A lysine projects from a surface loop of Gar1, an H/ACA RNA-protein complex protein from a Hadesarchaea archaeon. With nearby arginines it makes one side of the site positively charged, while the other side offers nonpolar surface. Our binder is a nanobody. Every structure and binding effect here is computed, and none is measured.

Target sequence: MKAAGKLLHVTPTGGICKFEIEPRMGQPVLDREGRRIGNVTDIFGPVKHPYVKIKPAKGIQLKELVGKSVFV

Starting nanobody: QVQLQESGGGLVQPGGSLRLSCAASGSTFKILAMGWYRQDPGKGRELVALIDDGGFTVYAGSVKGRFTISRDNAKNTVYLEMSSLKPEDTAVYYCNADYDMGDGPDERFWGQGTQVTVSS

This is the structural model for those sequences.
């Protein structure tokens, strides 16, 4: 897996990340330990550095991951 | 009660190949993802490969191009085809399944582990 970007903040509908790579819709997103933390549900903003919304896996507390790197 | 049964580990020469299998049983809940993790003595488990219910795959950088994960949904079974094996691939390999438990948090289950040894 490789570093894709960082989790910026959490909204009621999911986590908002800033990516350094181009994601795919539905793509699983992992933490540094390789645990699935959610899936891509929206991609917006610049093509090279998109904003990416993820739906958290049930039981994942995205607020604890704010500021941390996310992986694909 | 969920059970994960691994098979296919063993002793192999460098450059050799192995195929790991893991069958999940004991639940009718949906399996969201299955995968393989490995652990060296005294270290934490690291992701090797993961495949989700939509067919997306994730590989550790150290195995990409050498290992292939696949899934048979009818059998609730995940496979890891390992080729070009190196001494560094020596580890206990654990199967993992991430279940949608309906009314609660997703729950991860682990197999007992299978030893892969690549003798130099």
């Amino acid at each position: 897996m490789k570093a894709a970007g960082k989790l910026l903040h959490v909204t009621p509908t999911g986590g908002i990340c800033k990516f350094e790579i181009e994601p795919r819709m539905g793509q699983p997103v992992l933490d540094r330990e390789g645990r699935r933390i959610g899936n891509v549900t929206d991609i917006f903003g610049p093509v090279k550095h998109p904003y990416v919304k993820i739906k958290p896996a049930k039981g994942i507390q995205l607020k604890e991951l704010v500021g941390k790197s996310v992986f694909v | 009660q969920v059970q994960l049964q691994e098979s296919g580990g063993g002793l192999v020469q460098p450059g050799g190949s192995l195929r790991l299998s893991c069958a999940a049983s004991g639940s009718t809940f949906k399996i969201l993802a299955m995968g393989w993790y490995r652990q060296d003595p005294g270290k934490g488990r690291e992701l090797v490969a993961l495949i989700d219910d939509g067919g997306f795959t994730v590989y550790a950088g150290s195995v990409k191009g050498r290992f292939t994960i696949s899934r048979d949904n009818a059998k609730n079974t995940v496979y890891l085809e390992m080729s070009s094996l190196k001494p560094e691939d020596t580890a206990v390999y654990y199967c993992n399944a991430d279940y949608d438990m309906g009314d609660g948090p997703d729950e991860r289950f682990w197999g007992q582990g299978t030893q892969v040894t690549v003798s130099s």

Numbering runs sequentially along each chain, without an antibody scheme. The lysine is the target's Lys58, and the arginines beside it are Arg35 and Arg36. The nanobody's CDR3 loop faces these residues, while CDR2 covers the target's Met1 and Pro28 region. Each design makes one edit to the current lead, initially the starting nanobody, and only improvements are kept.

## Design 1: D106N

Problem: Is D106N, in CDR3, worth synthesizing for tighter binding?

Solution: No, it is predicted to bind far worse. The binder's Asp106 forms salt bridges with the target's Arg36 and Lys58, and also packs against Lys58 and hydrogen-bonds to its backbone. Asparagine has a similar shape without the charge, and no reliable pose emerges. In this sequence, the salt bridges may be needed.

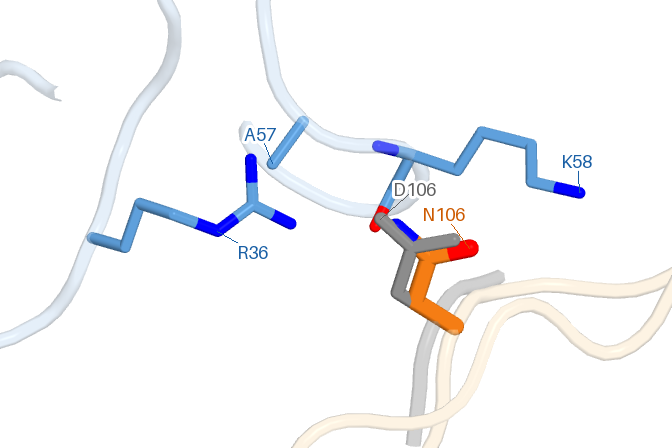
D106N laid onto the earlier pose, with the old side chain gray, the new one orange, and target Arg36, Ala57 and Lys58 blue. Only one of the repeated predictions is pictured each time, with dashes for its possible hydrogen bonds; the text goes by what most predictions agree on, which may be fewer bonds.

## Design 2: D98E

Problem: Does D98E, in CDR3, weaken or strengthen the association?

Solution: It strengthens it greatly in the prediction. Both acids form a salt bridge with the target's Arg36. Glutamate is one methylene longer and may reach the arginine more comfortably, though the contacts show no difference. This becomes the current lead.

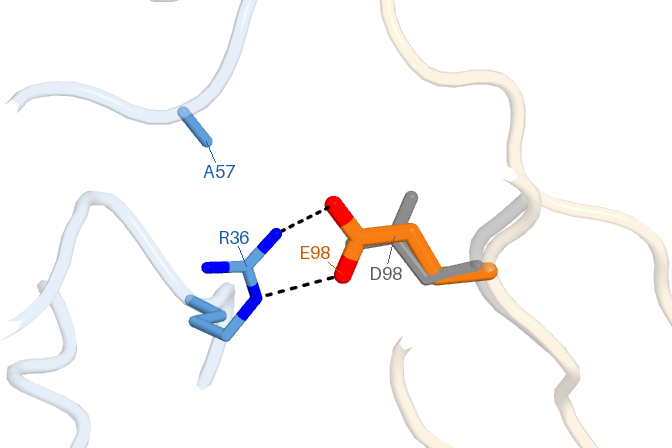
D98E with target Arg36 and Ala57.

## Design 3: F56T

Problem: Is there any binding benefit from F56T, in CDR2?

Solution: None; it is a large predicted liability. The binder's Phe56 lies across the target's Arg24, Gly26, Gln27 and Pro28. With threonine there is no dependable pose, probably because a small polar side chain cannot replace the broad ring.

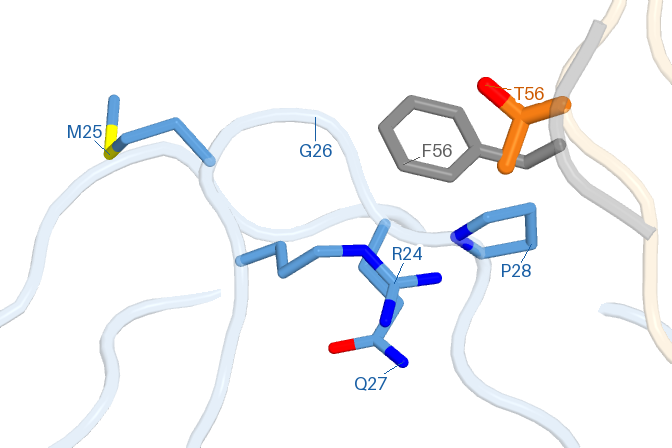
F56T with the target stretch from Arg24 to Pro28.

## Design 4: P105H

Problem: After P105H, in CDR3, how well does the nanobody bind?

Solution: Far less well, by prediction. Pro105 rests on the target's Gly59, whereas histidine finds no lasting contact. The binder's Gly102 loses its hydrogen bond to target Lys58, and Asp106 its salt bridge to Arg36. The binder's Asp52 trades packing on target Pro28 for a hydrogen bond to Asn39. Proline's rigidity may keep the loop aligned.

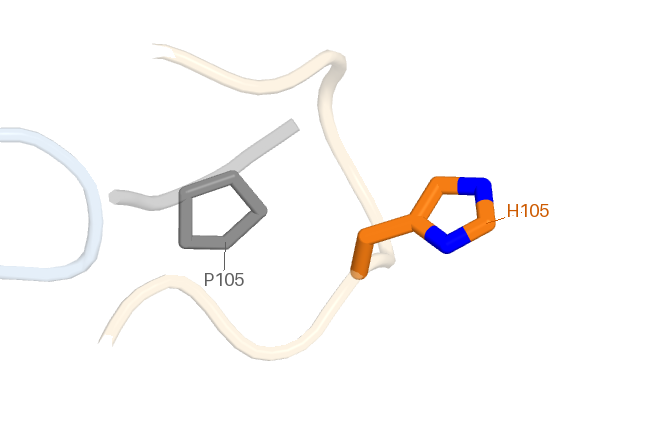
P105H, with the old binder laid onto the new pose and no target residue close enough to draw.

## Design 5: V58I

Problem: Would V58I, in CDR2, be worth making for tighter binding?

Solution: No, it is predicted to bind worse. The binder's Val58 nestles against the target's Met1, Leu30 and Val72. Isoleucine keeps these contacts and adds Pro28, but the binder's framework Leu47 comes off target Gly34. The extra bulk may nudge the partners apart there.

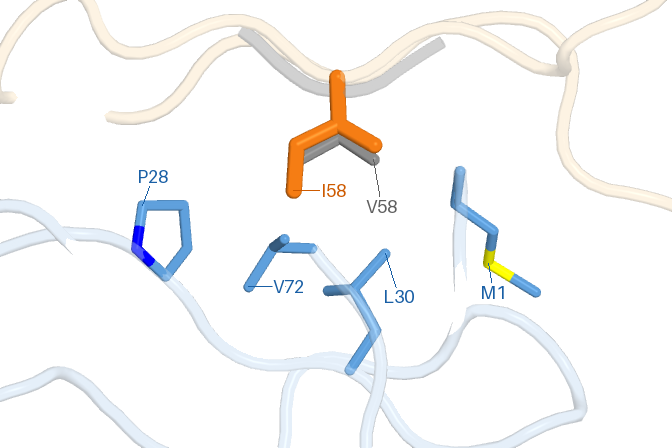
V58I with target Met1, Pro28, Leu30 and Val72.

## Design 6: T28S

Problem: Does T28S, in CDR1, loosen or tighten the complex?

Solution: It is predicted to loosen it greatly. The binder's Thr28 has no steady hold on the target, yet removing its methyl group leaves no reliable pose. The contacts do not explain this.

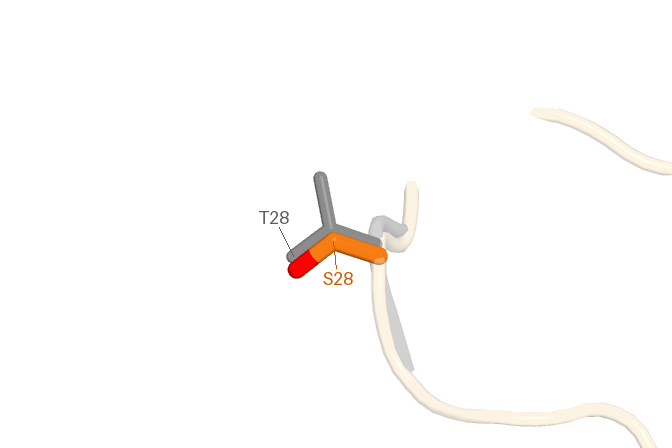
T28S laid onto the earlier pose, with no target residue close enough to draw.

## Design 7: F56L

Problem: Does binding gain anything from F56L, in CDR2?

Solution: No, the computed cost is large. Leucine is still hydrophobic, but the complex has no convincing pose. Spanning the target's Arg24, Gly26, Gln27 and Pro28 seems to take the ring's size and flatness too.

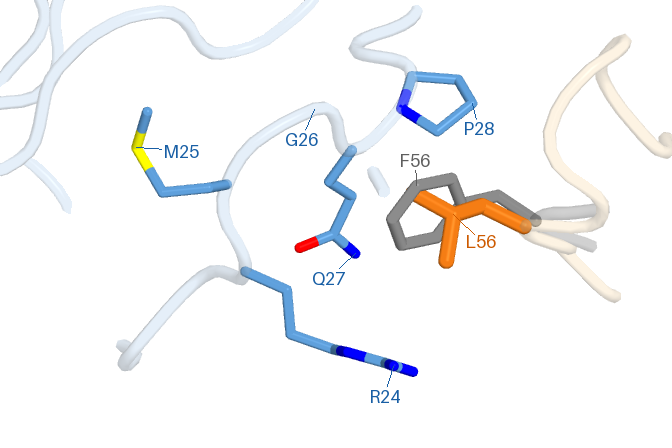
F56L with target residues Arg24 through Pro28.

## Design 8: R108E

Problem: How well does the nanobody bind after R108E, in CDR3?

Solution: Much less well, the prediction says. The binder's Arg108 packs against the target's Arg35 despite their like charges. Glutamate offers an opposite charge but yields no trustworthy pose. Arginines can stack against each other, and such packing may outweigh the repulsion here.

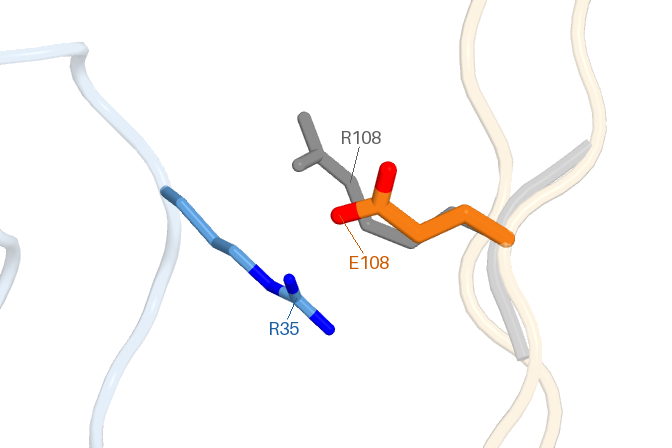
R108E with target Arg35.

## Design 9: D52R

Problem: If the goal is tighter binding, is D52R, in CDR2, worth synthesizing?

Solution: No, expect far weaker binding. The binder's Asp52 sits against the target's Pro28, and with arginine no pose holds up. A long, positive side chain may be hard to accommodate so near the target's Arg36.

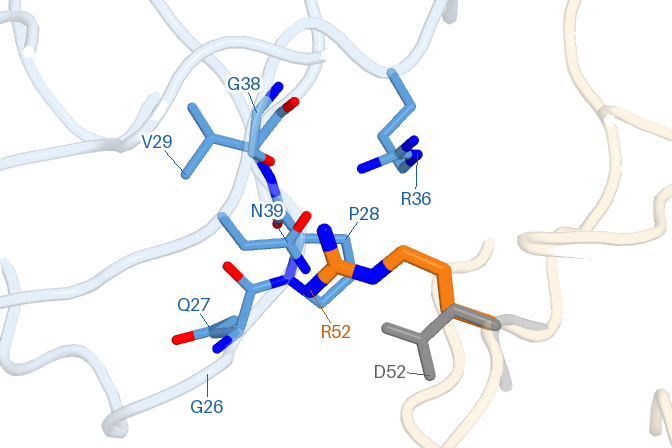
D52R laid onto the earlier pose, with target residues including Pro28, Arg36 and Asn39.

## Design 10: V58Y

Problem: Does V58Y, in CDR2, strengthen or weaken the association?

Solution: It weakens it sharply in the model. Valine fits against the target's Met1, Leu30 and Val72, while tyrosine gives no reliable pose. Together with isoleucine, this suggests a spot with little room to spare.

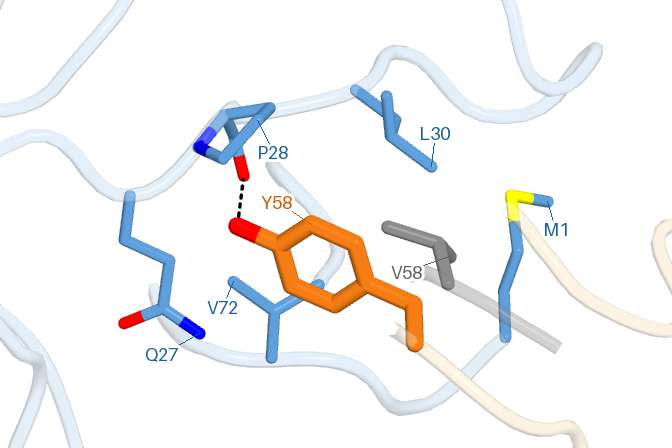
V58Y with target Met1, Gln27, Pro28, Leu30 and Val72.

## Design 11: P105D

Problem: Any binding benefit from P105D, in CDR3?

Solution: None; the predicted penalty is large. Aspartate gives up proline's packing on the target's Gly59 and only grazes that residue and Lys58. The binder's Asp106 loses its backbone-to-backbone hydrogen bond with Lys58, and Asp52 leaves target Pro28. The binder's Leu47 shifts from target Gly34 to Met1, and Arg108 gains a hydrogen bond to the backbone of target Arg36. Again, loop shape appears to depend on proline.

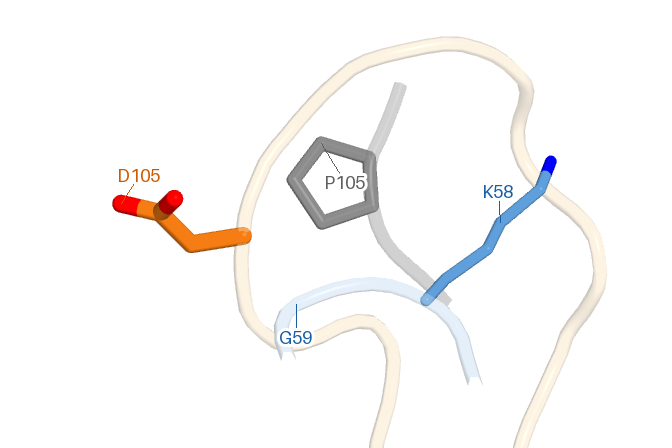
P105D with target Lys58 and Gly59.

## Design 12: G54R

Problem: After G54R, in CDR2, how well does the nanobody bind?

Solution: Better than before, by prediction. Gly54 makes no lasting target contact, and arginine just brushes the target's Gly26. So light a touch does not readily explain the gain. The current lead now carries D98E and G54R.

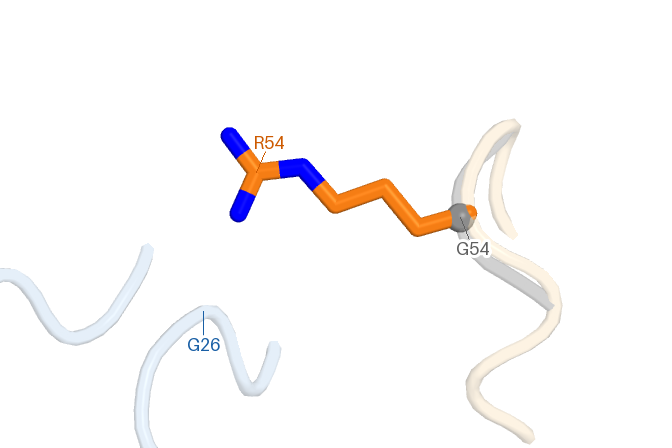
G54R with target Gly26.

## Design 13: D106E

Problem: Is D106E, in CDR3, worth making to tighten binding?

Solution: No, its computed binding is far worse. Glutamate keeps the charge but holds none of aspartate's contacts with the target's Arg36 and Lys58. The binder's Pro105 also leaves target Gly59. The longer side chain may not fit where the loop approaches so closely.

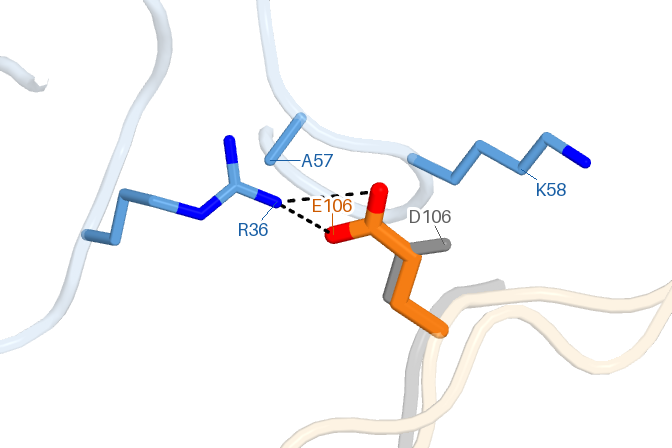
D106E with target Arg36, Ala57 and Lys58.

## Design 14: D52N

Problem: Does D52N, in CDR2, weaken or strengthen the association?

Solution: It is predicted to weaken it greatly. In the current lead, Asp52 only skims the target's Gly26, Pro28 and Asn39, yet asparagine leaves no dependable pose. Both replacements here remove a negative charge, which may matter, but the contacts cannot settle it.

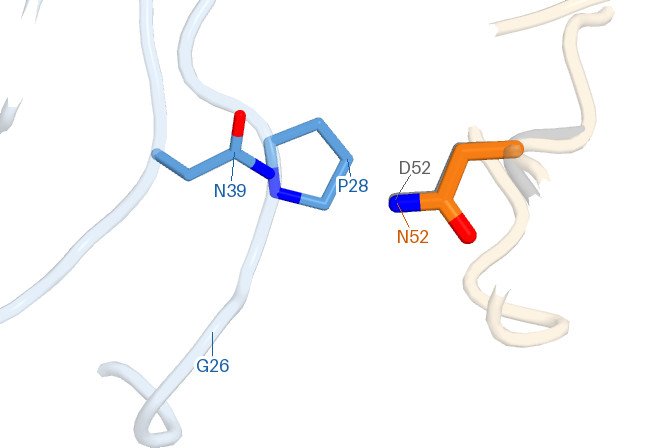
D52N laid onto the earlier pose, with target Gly26, Pro28 and Asn39.

## Design 15: D106N

Problem: Is there any binding benefit from D106N on the current lead?

Solution: Yes, a clear predicted benefit. Asparagine gives up both salt bridges and a hydrogen bond to the backbone of target Lys58, but keeps the packing and the backbone-to-backbone bond with that lysine. The same edit fared badly before D98E and G54R were present. Perhaps Glu98 now holds the target's Arg36 well enough to make this charge dispensable, but the two earlier edits are not tested separately with it. D106N joins the current lead.

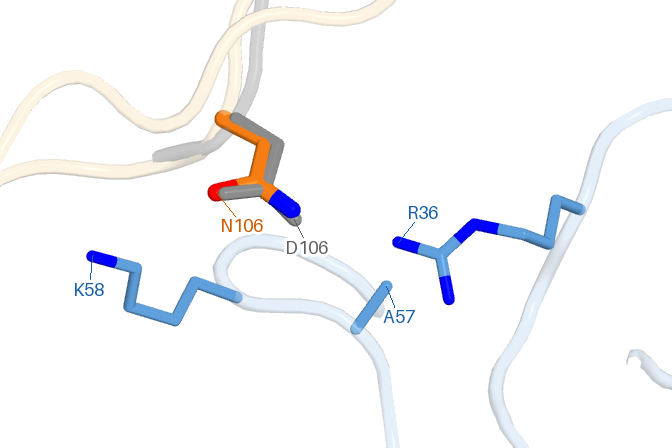
D106N with target Arg36, Ala57 and Lys58.

## Design 16: G104K

Problem: How well does the nanobody bind after G104K, in CDR3?

Solution: About as well as before, in the prediction. Glycine and lysine alike only graze the target's Lys58, so the new side chain probably points toward solvent. The current lead keeps Gly104.

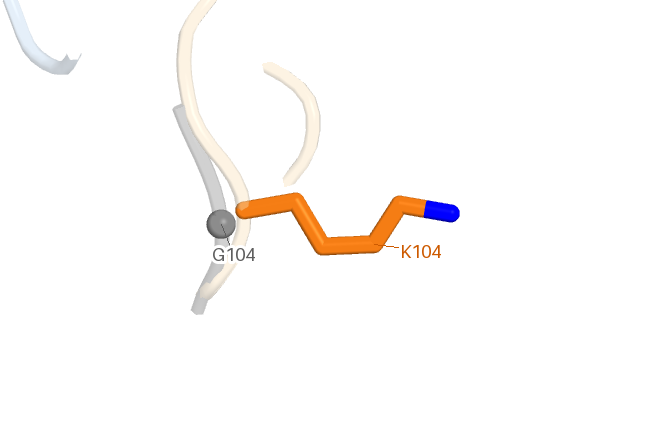
G104K, with no target residue close enough to draw.

## Design 17: F56V

Problem: Is F56V, in CDR2, worth synthesizing for tighter binding?

Solution: No, it is expected to bind far worse. Valine retains the target's Pro28 but loses Arg24, Gly26 and Gln27. The binder's Arg54 settles onto Gly26, apparently without making up for the missing ring.

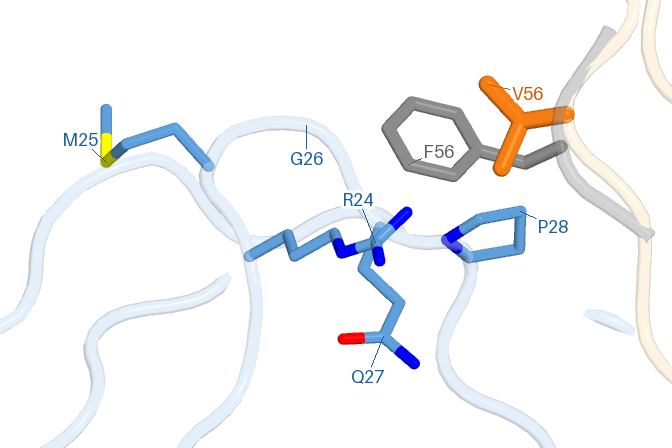
F56V with the target segment from Arg24 to Pro28.

## Design 18: L32P

Problem: Does L32P, in CDR1, tighten or loosen the complex?

Solution: It loosens it greatly, by computation. The binder's Leu32 now has only a glancing contact with the target's Arg36, but proline leaves no reliable pose. Proline restricts the backbone and lacks an amide hydrogen, so it may distort CDR1.

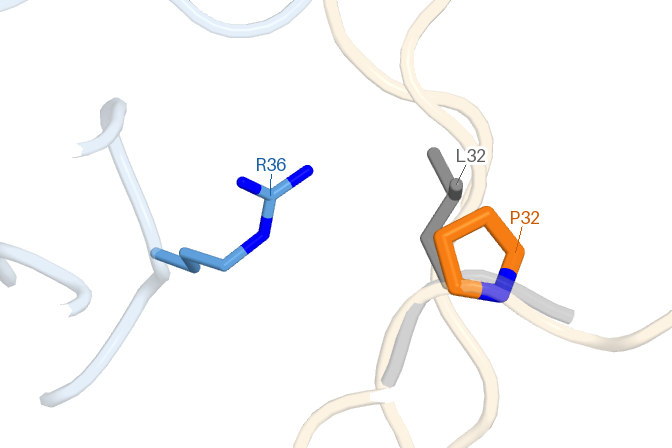
L32P laid onto the earlier pose, with target Arg36.

## What this target wants

The best design carries G54R, D98E and D106N. It is predicted to bind far better than the start, with a confidently modelled interface.

Final nanobody: QVQLQESGGGLVQPGGSLRLSCAASGSTFKILAMGWYRQDPGKGRELVALIDDRGFTVYAGSVKGRFTISRDNAKNTVYLEMSSLKPEDTAVYYCNAEYDMGDGPNERFWGQGTQVTVSS

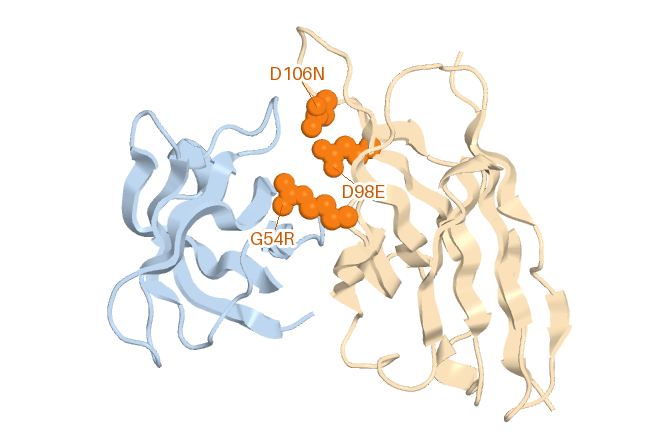
The final complex, with the target pale blue, the binder pale orange and the side chains that differ from the start as orange spheres.

In CDR2, the predictions favor a broad aromatic ring at binder position 56 and a compact valine at 58, against the target's Met1, Leu30 and Val72. They also favor Asp52 and Arg54, for less clear reasons. The binder's Tyr59 and Tyr37, neither edited, hydrogen-bond to the backbones of target Met1 and Gly34, respectively.

In CDR3, they favor glutamate at 98 for the target's Arg36, proline at 105 against Gly59, and arginine at 108 against Arg35. The target's Lys58 is held by the binder's Asp100, the Gly102 backbone and a short polar residue at 106, where asparagine is favored only with the other two edits present.

The predictions argue against shrinking the binder's Phe56, enlarging Val58, lengthening residue 106, or replacing Pro105, Thr28 or Leu32 in the ways tried. Nor do they favor adding acids merely because the site is basic: an acid appears to help only where it fits.